The target is a group II intron maturase-specific domain-containing protein from Cyclobacteriaceae, possibly just one domain of it.

Target sequence: MGGSFLQFDCKMSRKSKVRINGELRKLNFHNKSQRGIQDLATLLNPKIRGWVQYYGKISRRSLKPVFYYLHHRLIRWILNKYKSFKGSKVKAVKWLRQVTVSYPNLFYHWELGYKLV

Starting nanobody, numbered sequentially along the chain: QVQLVESGGGSVQAGGSLRLSCAASGYTYSNIVFAWFRQAPGKGDERVAVILTGVGSTNYADSVKGRFTISQDNAKNTVYLQMNSLKPEDTALYYCASIERLKPGFDYDNWGQGTQVTVSS

A model of the two together, with the target as the first chain:
């Protein structure tokens, strides 16, 4: 396993990425329209716990792309939900950061260090 | 219709303890923000503790960390503020507030009328 491509701590398999993104798409289509971020956290946290338990045994860094995509989807949801941001991703990211600081275990993975900031 | 009613205020000597209660009714969500605020004479409002029910997330003002504990009793629809090691500077009108859904601005939807806490030296 000599030092070439065999440091696996920053990547998941492509198959696992596709599966997780599919689960995120299904959740977004079914649950986002009338809910607040706390309700979204309630729906997502069981999935997040499962991903951490199943994929996190490989390495803590193997989940970074998943939570990057999750946070990207959260920002899009925020912009659709709260028109007062006027489409500004900067304002939406700032708000989500404030939520993370104020409620550091709202989403399960935030307490584990996978925060937006 | 959401209503919040505080109780448990009173007078206590420095170093003592009090437990405030906020009885809540009319909520339709299981994952609500509750907060305790205080207003001391001549000062603005301070949020001293917050809880997000359901997941149990809590946060505290630096001035009360380690001394105050916010908690919830789901069976009684009541939020508590346990205040230990009280100081004269904790003297204030304490009131609870709620947000059913977090939104930009963090505006609270409902407010109680408050309960007075007086800490004598």
């Amino acid at each position: 396993m000599g030092g070439s491509f065999l440091q696996f701590d920053c990547k998941m398999s492509r198959k696992s990425k596709v599966r997780i993104n599919g689960e995120l798409r299904k959740l977004n289509f079914h649950n986002k329209s009338q809910r607040g971020i706390q309700d979204l956290a309630t729906l997502l946290n069981p999935k997040i716990r499962g991903w951490v338990q199943y994929y996190g045994k490989i390495s803590r860094r193997s989940l970074k792309p998943v939570f990057y995509y999750l946070h990207h989807r959260l920002i899009r949801w925020i912009l659709n939900k709260y028109k007062s941001f006027k489409g500004s991703k900067v304002k939406a990211v700032k708000w989500l950061r404030q939520v993370t600081v104020s409620y550091p275990n709202l989403f399960y993975h935030w307490e584990l260090g996978y925060k937006l900031v | 219709q959401v209503q919040l009613v505080e109780s448990g205020g009173g007078s206590v000597q420095a170093g003592g303890s009090l437990r405030l209660s906020c009885a809540a009714s009319g909520y339709t969500y299981s994952n609500i923000v509750f907060a305790w605020f205080r207003q001391a004479p001549g000062k603005g409002d301070e949020r001293v503790a917050v809880i997000l029910t359901g997941v149990g997330s809590t946060n505290y003002a630096d001035s009360v960390k380690g001394r105050f504990t916010i908690s919830q009793d789901n069976a009684k629809n009541t939020v508590y503020l346990q205040m230990n090691s009280l100081k004269p500077e904790d003297t204030a009108l304490y009131y609870c507030a709620s947000i059913e859904r977090l939104k930009p601005g963090f505006d609270y939807d409902n407010w109680g009328q408050g309960t007075q806490v007086t800490v004598s030296s």

All structures and outcomes here are computed rather than measured, so real binding may differ.

## Step 1: F106M

The binder's F106, in CDR3, lies against the target's Q98 and V99. Swapped for methionine, it gives a design that comes out ahead in the prediction and becomes the parent sequence, the baseline for the next swap. M106 makes no lasting contact, while the binder's Y29 now meets the target's R35. Removing the ring may matter more than adding methionine.

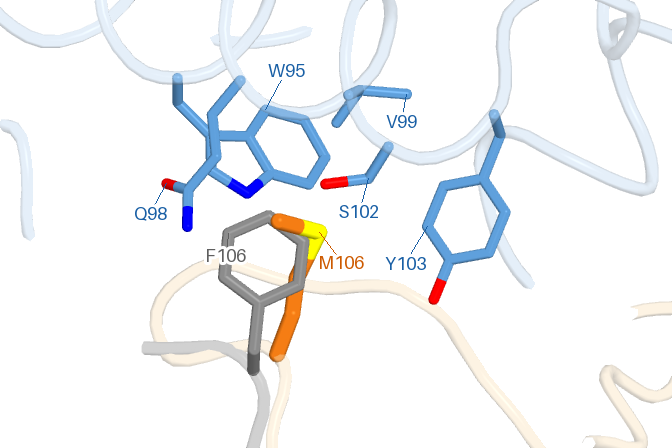
F106M near target residues W95, Q98, V99, S102 and Y103, with the old side chain gray, the new one orange and the target blue. Here and below, any dashes link polar atoms that lie close in one sampled model; the discussion ignores those that don't recur across predictions.

## Step 2: Y29W

In CDR1, Y29 rests against the target's R35. With tryptophan there, the nanobody is expected to be a weaker binder. W29 still reaches R35, but the binder's N31 loses a hydrogen bond to the target's D39, so the larger ring may disturb its neighbors.

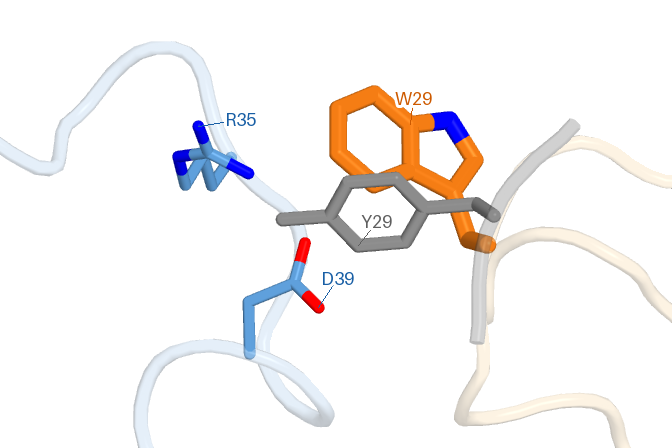
Y29W beside the target's R35 and D39.

## Step 3: M106D

The binder's M106, which has no steady partner, becomes aspartate. The prediction is essentially unchanged, and methionine stays. D106 finds no partner either, which suggests that this position tolerates quite different chemistry once the ring is gone.

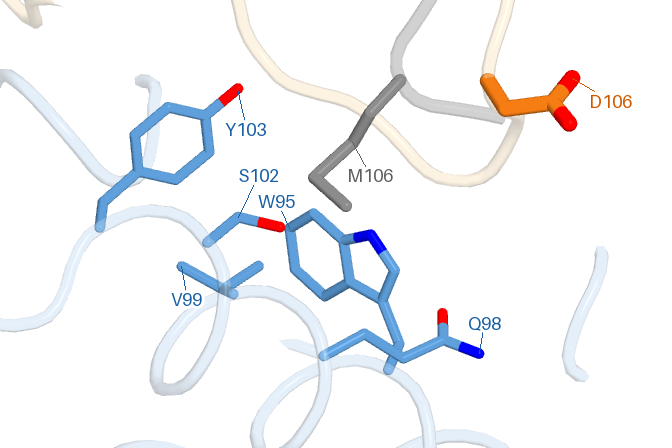
M106D near the target's Q98, V99 and Y103.

## Step 4: S57L and E100Y

S57, in CDR2, touches the target's N105 and hydrogen-bonds to its backbone. E100, in CDR3, uses its own backbone to bond with the target's R35 and Q38. Together, the swaps are predicted to destabilize the complex. L57 touches the target's N105 and L106 but loses the hydrogen bond, while Y100 keeps its bonds and leans on R35. Losing serine's hydroxyl is a plausible cost, though either swap could be responsible.

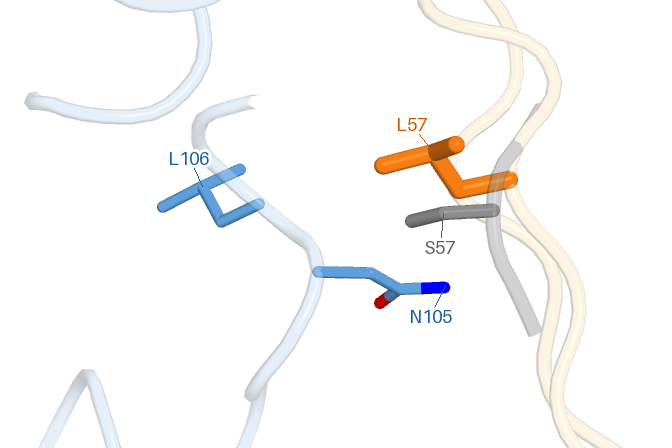
S57L beside the target's N105 and L106.

## Step 5: V55L and N59T

Both swaps are in CDR2, where V55 touches the target's L106 and N59 touches the target's P104. The pair is predicted to stabilize the complex and joins the parent sequence. The longer L55 reaches A41 and T42 on a target helix, and T59 keeps the proline contact while hydrogen-bonding to the target's N105. Either change could account for the gain.

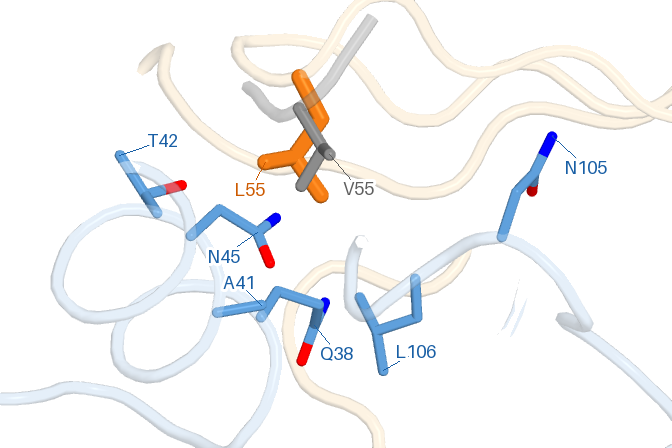
V55L among the target's A41, T42 and L106.

## Step 6: I99V and L102H

In CDR3, I99 only grazes the target's Q38 and Y103. L102 nestles among the target's I37, Q38 and Y103, with backbone hydrogen bonds to Q38 and Y82. The double swap comes out far behind in the prediction, and the nanobody can no longer be placed reliably. A polar histidine in leucine's largely hydrophobic niche is the likelier cause, but I99V may contribute.

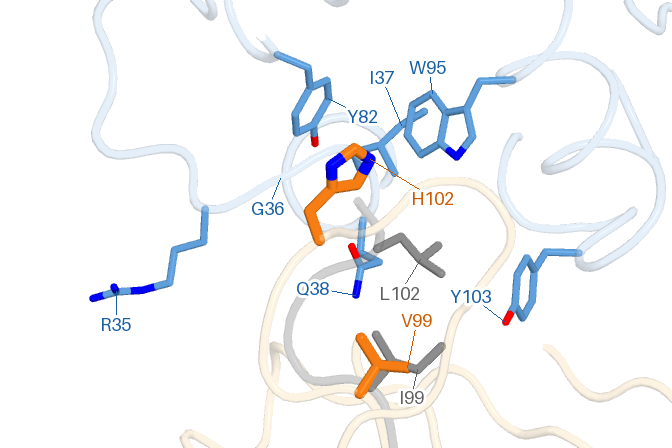
L102H and I99V, laid onto the parent's pose, near the target's I37, Q38, Y82 and Y103.

## Step 7: T59Y

The binder's T59 touches the target's P104 and hydrogen-bonds to N105. Tyrosine leaves the prediction about level, so threonine is kept. Y59 holds the proline contact without the hydrogen bond, suggesting that this bond is dispensable or that the ring makes up for it.

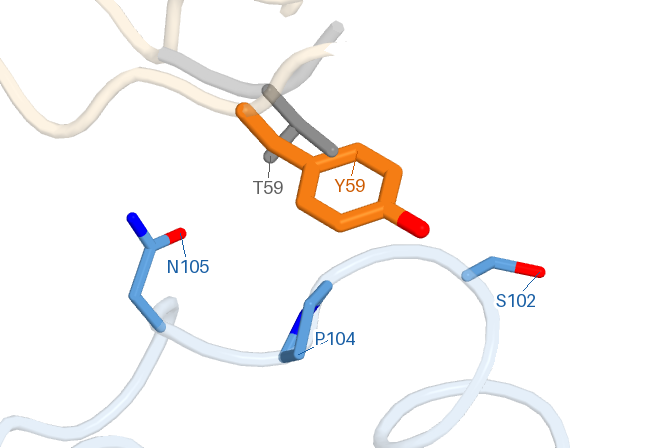
T59Y beside the target's S102, P104 and N105.

## Step 8: L102F

Here the binder's L102, seated against the target's I37, Q38 and Y103, becomes phenylalanine. The result is expected to be a weaker binder. F102 keeps the same partners and backbone bonds, so the contacts offer no explanation. Perhaps a flat, bulky ring fits this space less comfortably.

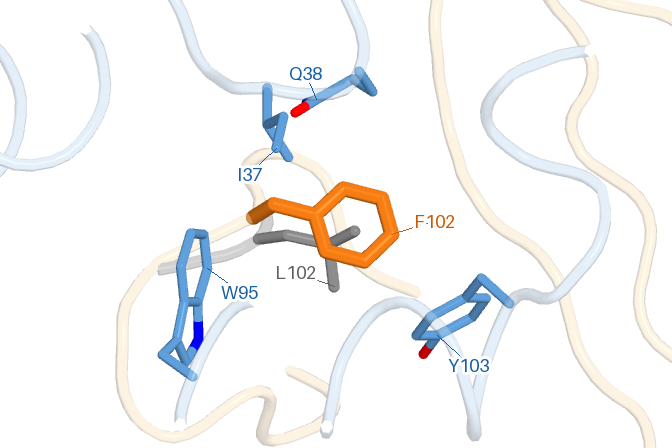
L102F among the target's I37, Q38, W95 and Y103.

## Step 9: L55F and L102I

The binder's L55 lies on the target's A41 and T42, and its L102 on I37, Q38 and Y103. Swapping both makes little predicted difference, and the leucines stay. F55 also reaches the target's L106, while I102 adds the target's W95 but loses the backbone bond to Y82. Both hydrophobic replacements may be tolerated, or one may offset the other.

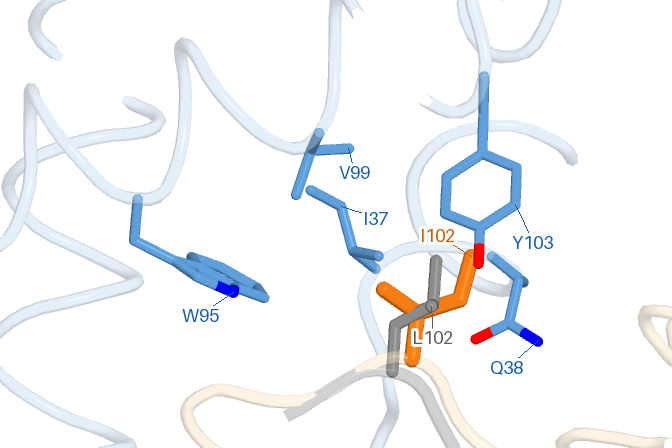
L102I among the target's I37, Q38, W95, V99 and Y103.

## Step 10: L52F

In CDR2, L52 only brushes the target's Y103 and L106. Phenylalanine is predicted to stabilize the complex and enters the parent sequence. F52 sits against the target's Q38, Y103, N105 and L106, and the binder's N31 and S57 gain hydrogen bonds to Q38 and N105, respectively. The ring probably fills a gap between helix and loop that leucine leaves open.

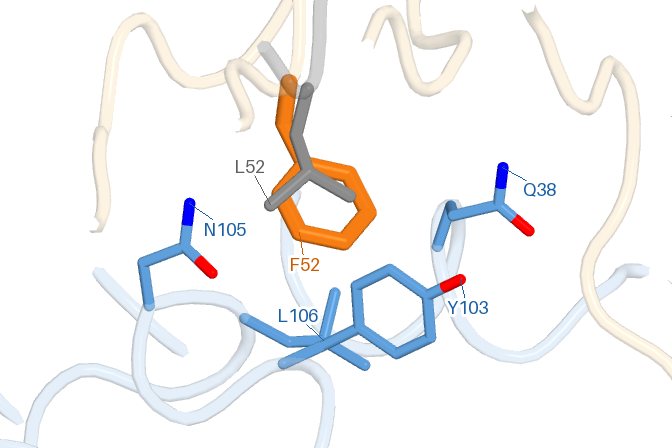
L52F among the target's Q38, Y103, N105 and L106.

## Step 11: L102E

Glutamate replaces the binder's L102, the residue tucked against the target's I37, Q38 and Y103. This design is expected to be a much weaker binder, and no dependable binding arrangement emerges. Burying a charge beside isoleucine and a tyrosine ring is probably too costly.

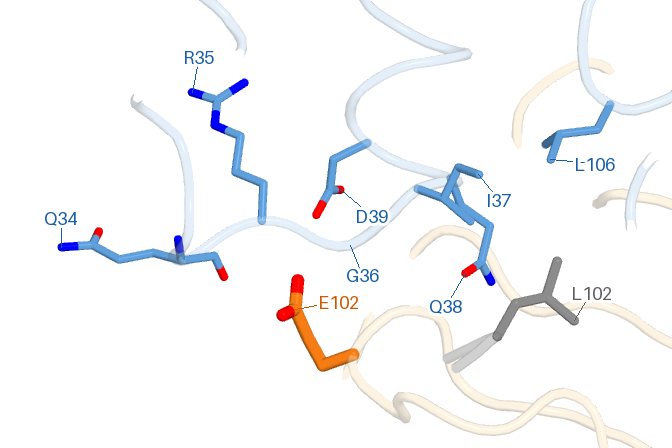
L102E, laid onto the parent's pose, near the target's I37, Q38 and D39.

## Step 12: T58A

T58, in CDR2, has only glancing contact with the target's N105 and E111. Alanine comes out about even in the prediction and is not carried forward. It skims the same residues, so this side chain seems to contribute little.

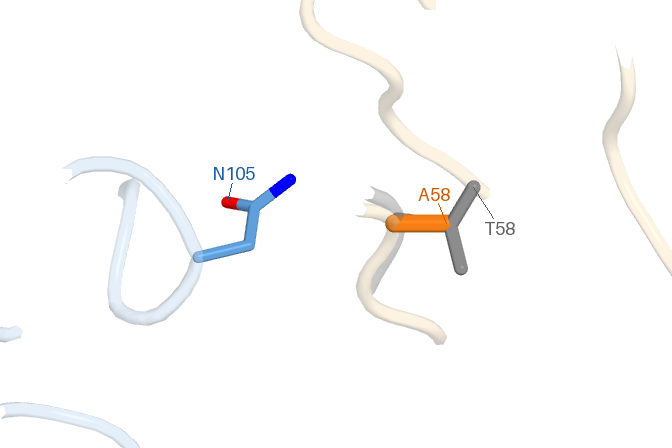
T58A near the target's N105.

## Step 13: F52L and R101D

The binder's F52 spans the target's Q38, Y103, N105 and L106, while R101 in CDR3 forms a salt bridge with the target's D39. With both swapped, the design falls behind in the prediction. L52 retains only L106, and D101 touches the target's R35 with no bridge to D39. Undoing step 10 could explain the decline by itself, so the salt bridge's value remains uncertain.

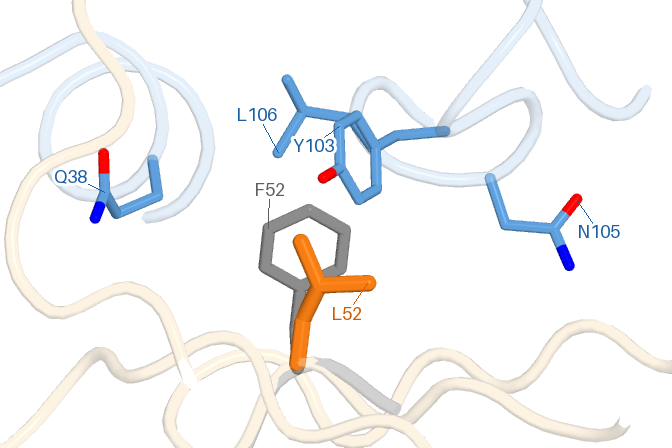
F52L among the target's Q38, Y103, N105 and L106.

## Step 14: P104M

The binder's P104, in CDR3, sits against an aromatic cluster formed by the target's Y82, F85 and W95. Methionine is predicted to destabilize the complex. It touches the target's S84 and F85 but leaves Y82 and W95. Proline's compact ring likely suits the cluster and helps hold the loop's shape.

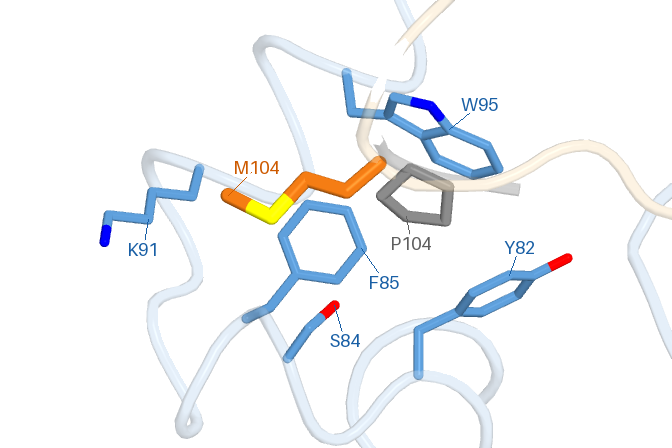
P104M near the target's Y82, S84, F85 and W95.

## Step 15: Y29T and F52L

In the current parent, Y29 touches and hydrogen-bonds to the target's D39, and F52 contacts the target's Q38, Y103, N105 and L106. These swaps yield what is expected to be a weaker binder. The short T29 has no steady partner, and L52 again keeps only L106. Both positions lose contact, so the effect of Y29T cannot be separated out.

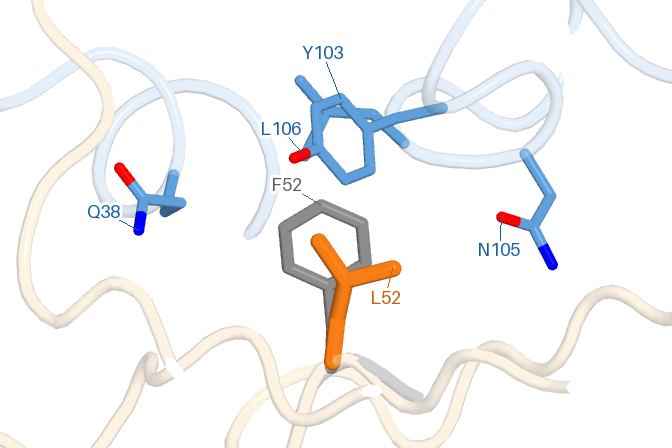
F52L with the target's Q38, Y103, N105 and L106.

## Step 16: K103M

The binder's K103, in CDR3, lies along the target's Y82. Methionine, similar in length but uncharged, comes out behind in the prediction. The Y82 contact survives, but over in CDR2, F52 loses the target's N105 and L55 loses L106. The swap may subtly shift how the whole nanobody sits.

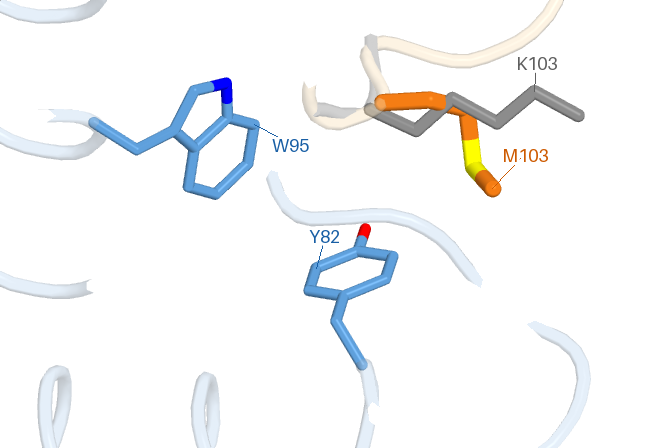
K103M beside the target's Y82 and W95.

## Step 17: K103V

The same lysine, resting on the target's Y82, now becomes valine. This too is predicted to destabilize the complex. V103 still touches Y82, and the contacts don't reveal a cause. Since both hydrophobic replacements lose ground, lysine's charged tip may be useful.

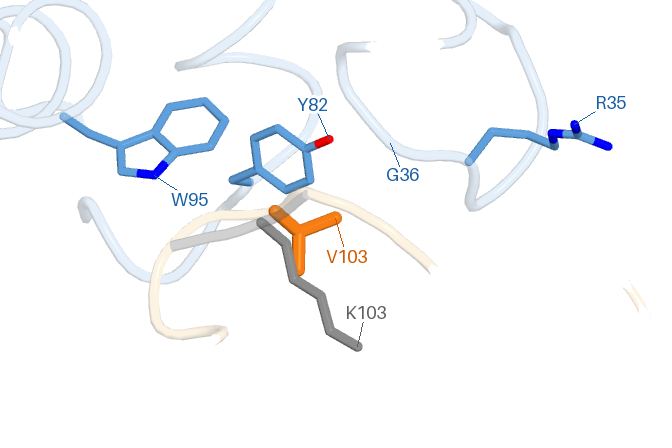
K103V near the target's R35, G36, Y82 and W95.

## Step 18: P104F

Phenylalanine takes the place of the binder's P104 against the target's Y82, F85 and W95. The design lands far behind in the prediction. F104 keeps F85 and W95 but loses Y82, and CDR2 gives up contacts with the target's N105 and L106. Aromatic surroundings evidently need not favor another aromatic, perhaps because shape and loop rigidity matter more.

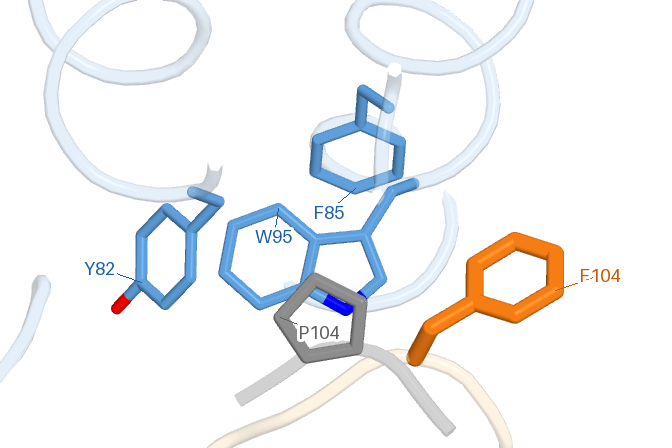
P104F among the target's Y82, F85 and W95.

## Step 19: P104D

The binder's P104 is swapped for aspartate at the target's Y82, F85 and W95 cluster. A much weaker binder is expected. D104 hydrogen-bonds to the target's S84 and touches F85, but loses Y82 and W95, and CDR2 again sheds contacts. One polar bond probably cannot repay the loss of proline's fit and the placement of a charge beside aromatic rings.

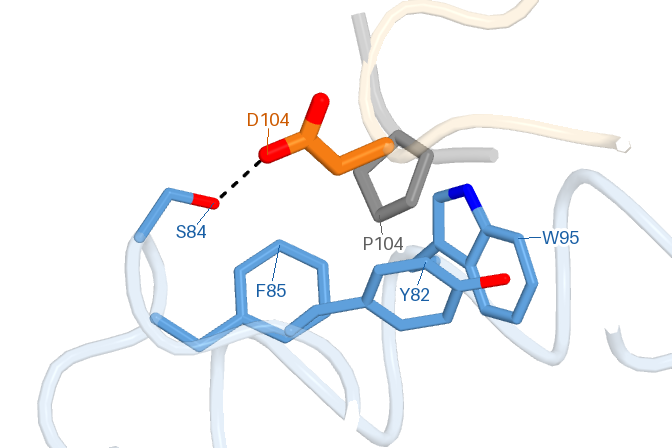
P104D near the target's Y82, S84, F85 and W95.

## What the target wants

The best design is the parent sequence from step 10, carrying L52F, V55L, N59T and F106M. It comes out far ahead of the start in the prediction, with a confidently modelled interface.

Final sequence: QVQLVESGGGSVQAGGSLRLSCAASGYTYSNIVFAWFRQAPGKGDERVAVIFTGLGSTTYADSVKGRFTISQDNAKNTVYLQMNSLKPEDTALYYCASIERLKPGMDYDNWGQGTQVTVSS

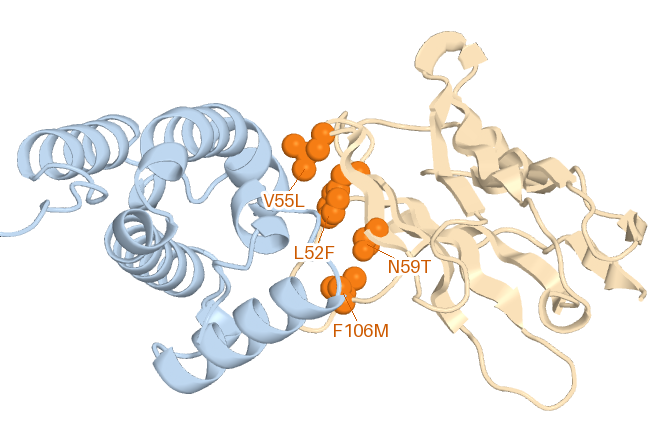
The final complex, with the target pale blue, the binder pale orange and side chains that differ from the start as orange spheres.

In CDR3, the predictions favor a branched aliphatic residue at 102, against the target's I37, Q38 and Y103, and proline at 104, against its Y82, F85 and W95. Lysine is preferred between them. Avoid glutamate, phenylalanine and probably histidine at 102, and keep the proline, since flexible, aromatic and acidic replacements all fall behind.

In CDR2, the predictions reward hydrophobic reach: phenylalanine at 52, between the target's Q38 and its Y103 to L106 loop, and possibly leucine at 55, over A41 and T42. Binder positions 58 and 59 look permissive, as does 106 in CDR3, provided it is not phenylalanine.

Polar contacts complete the modelled interface. The binder's Y29 and R101 engage the target's D39, N31 bonds to Q38 and T42, and S57 bonds to N105. Their individual worth is less certain, but the predictions favor keeping them and avoiding tryptophan at 29.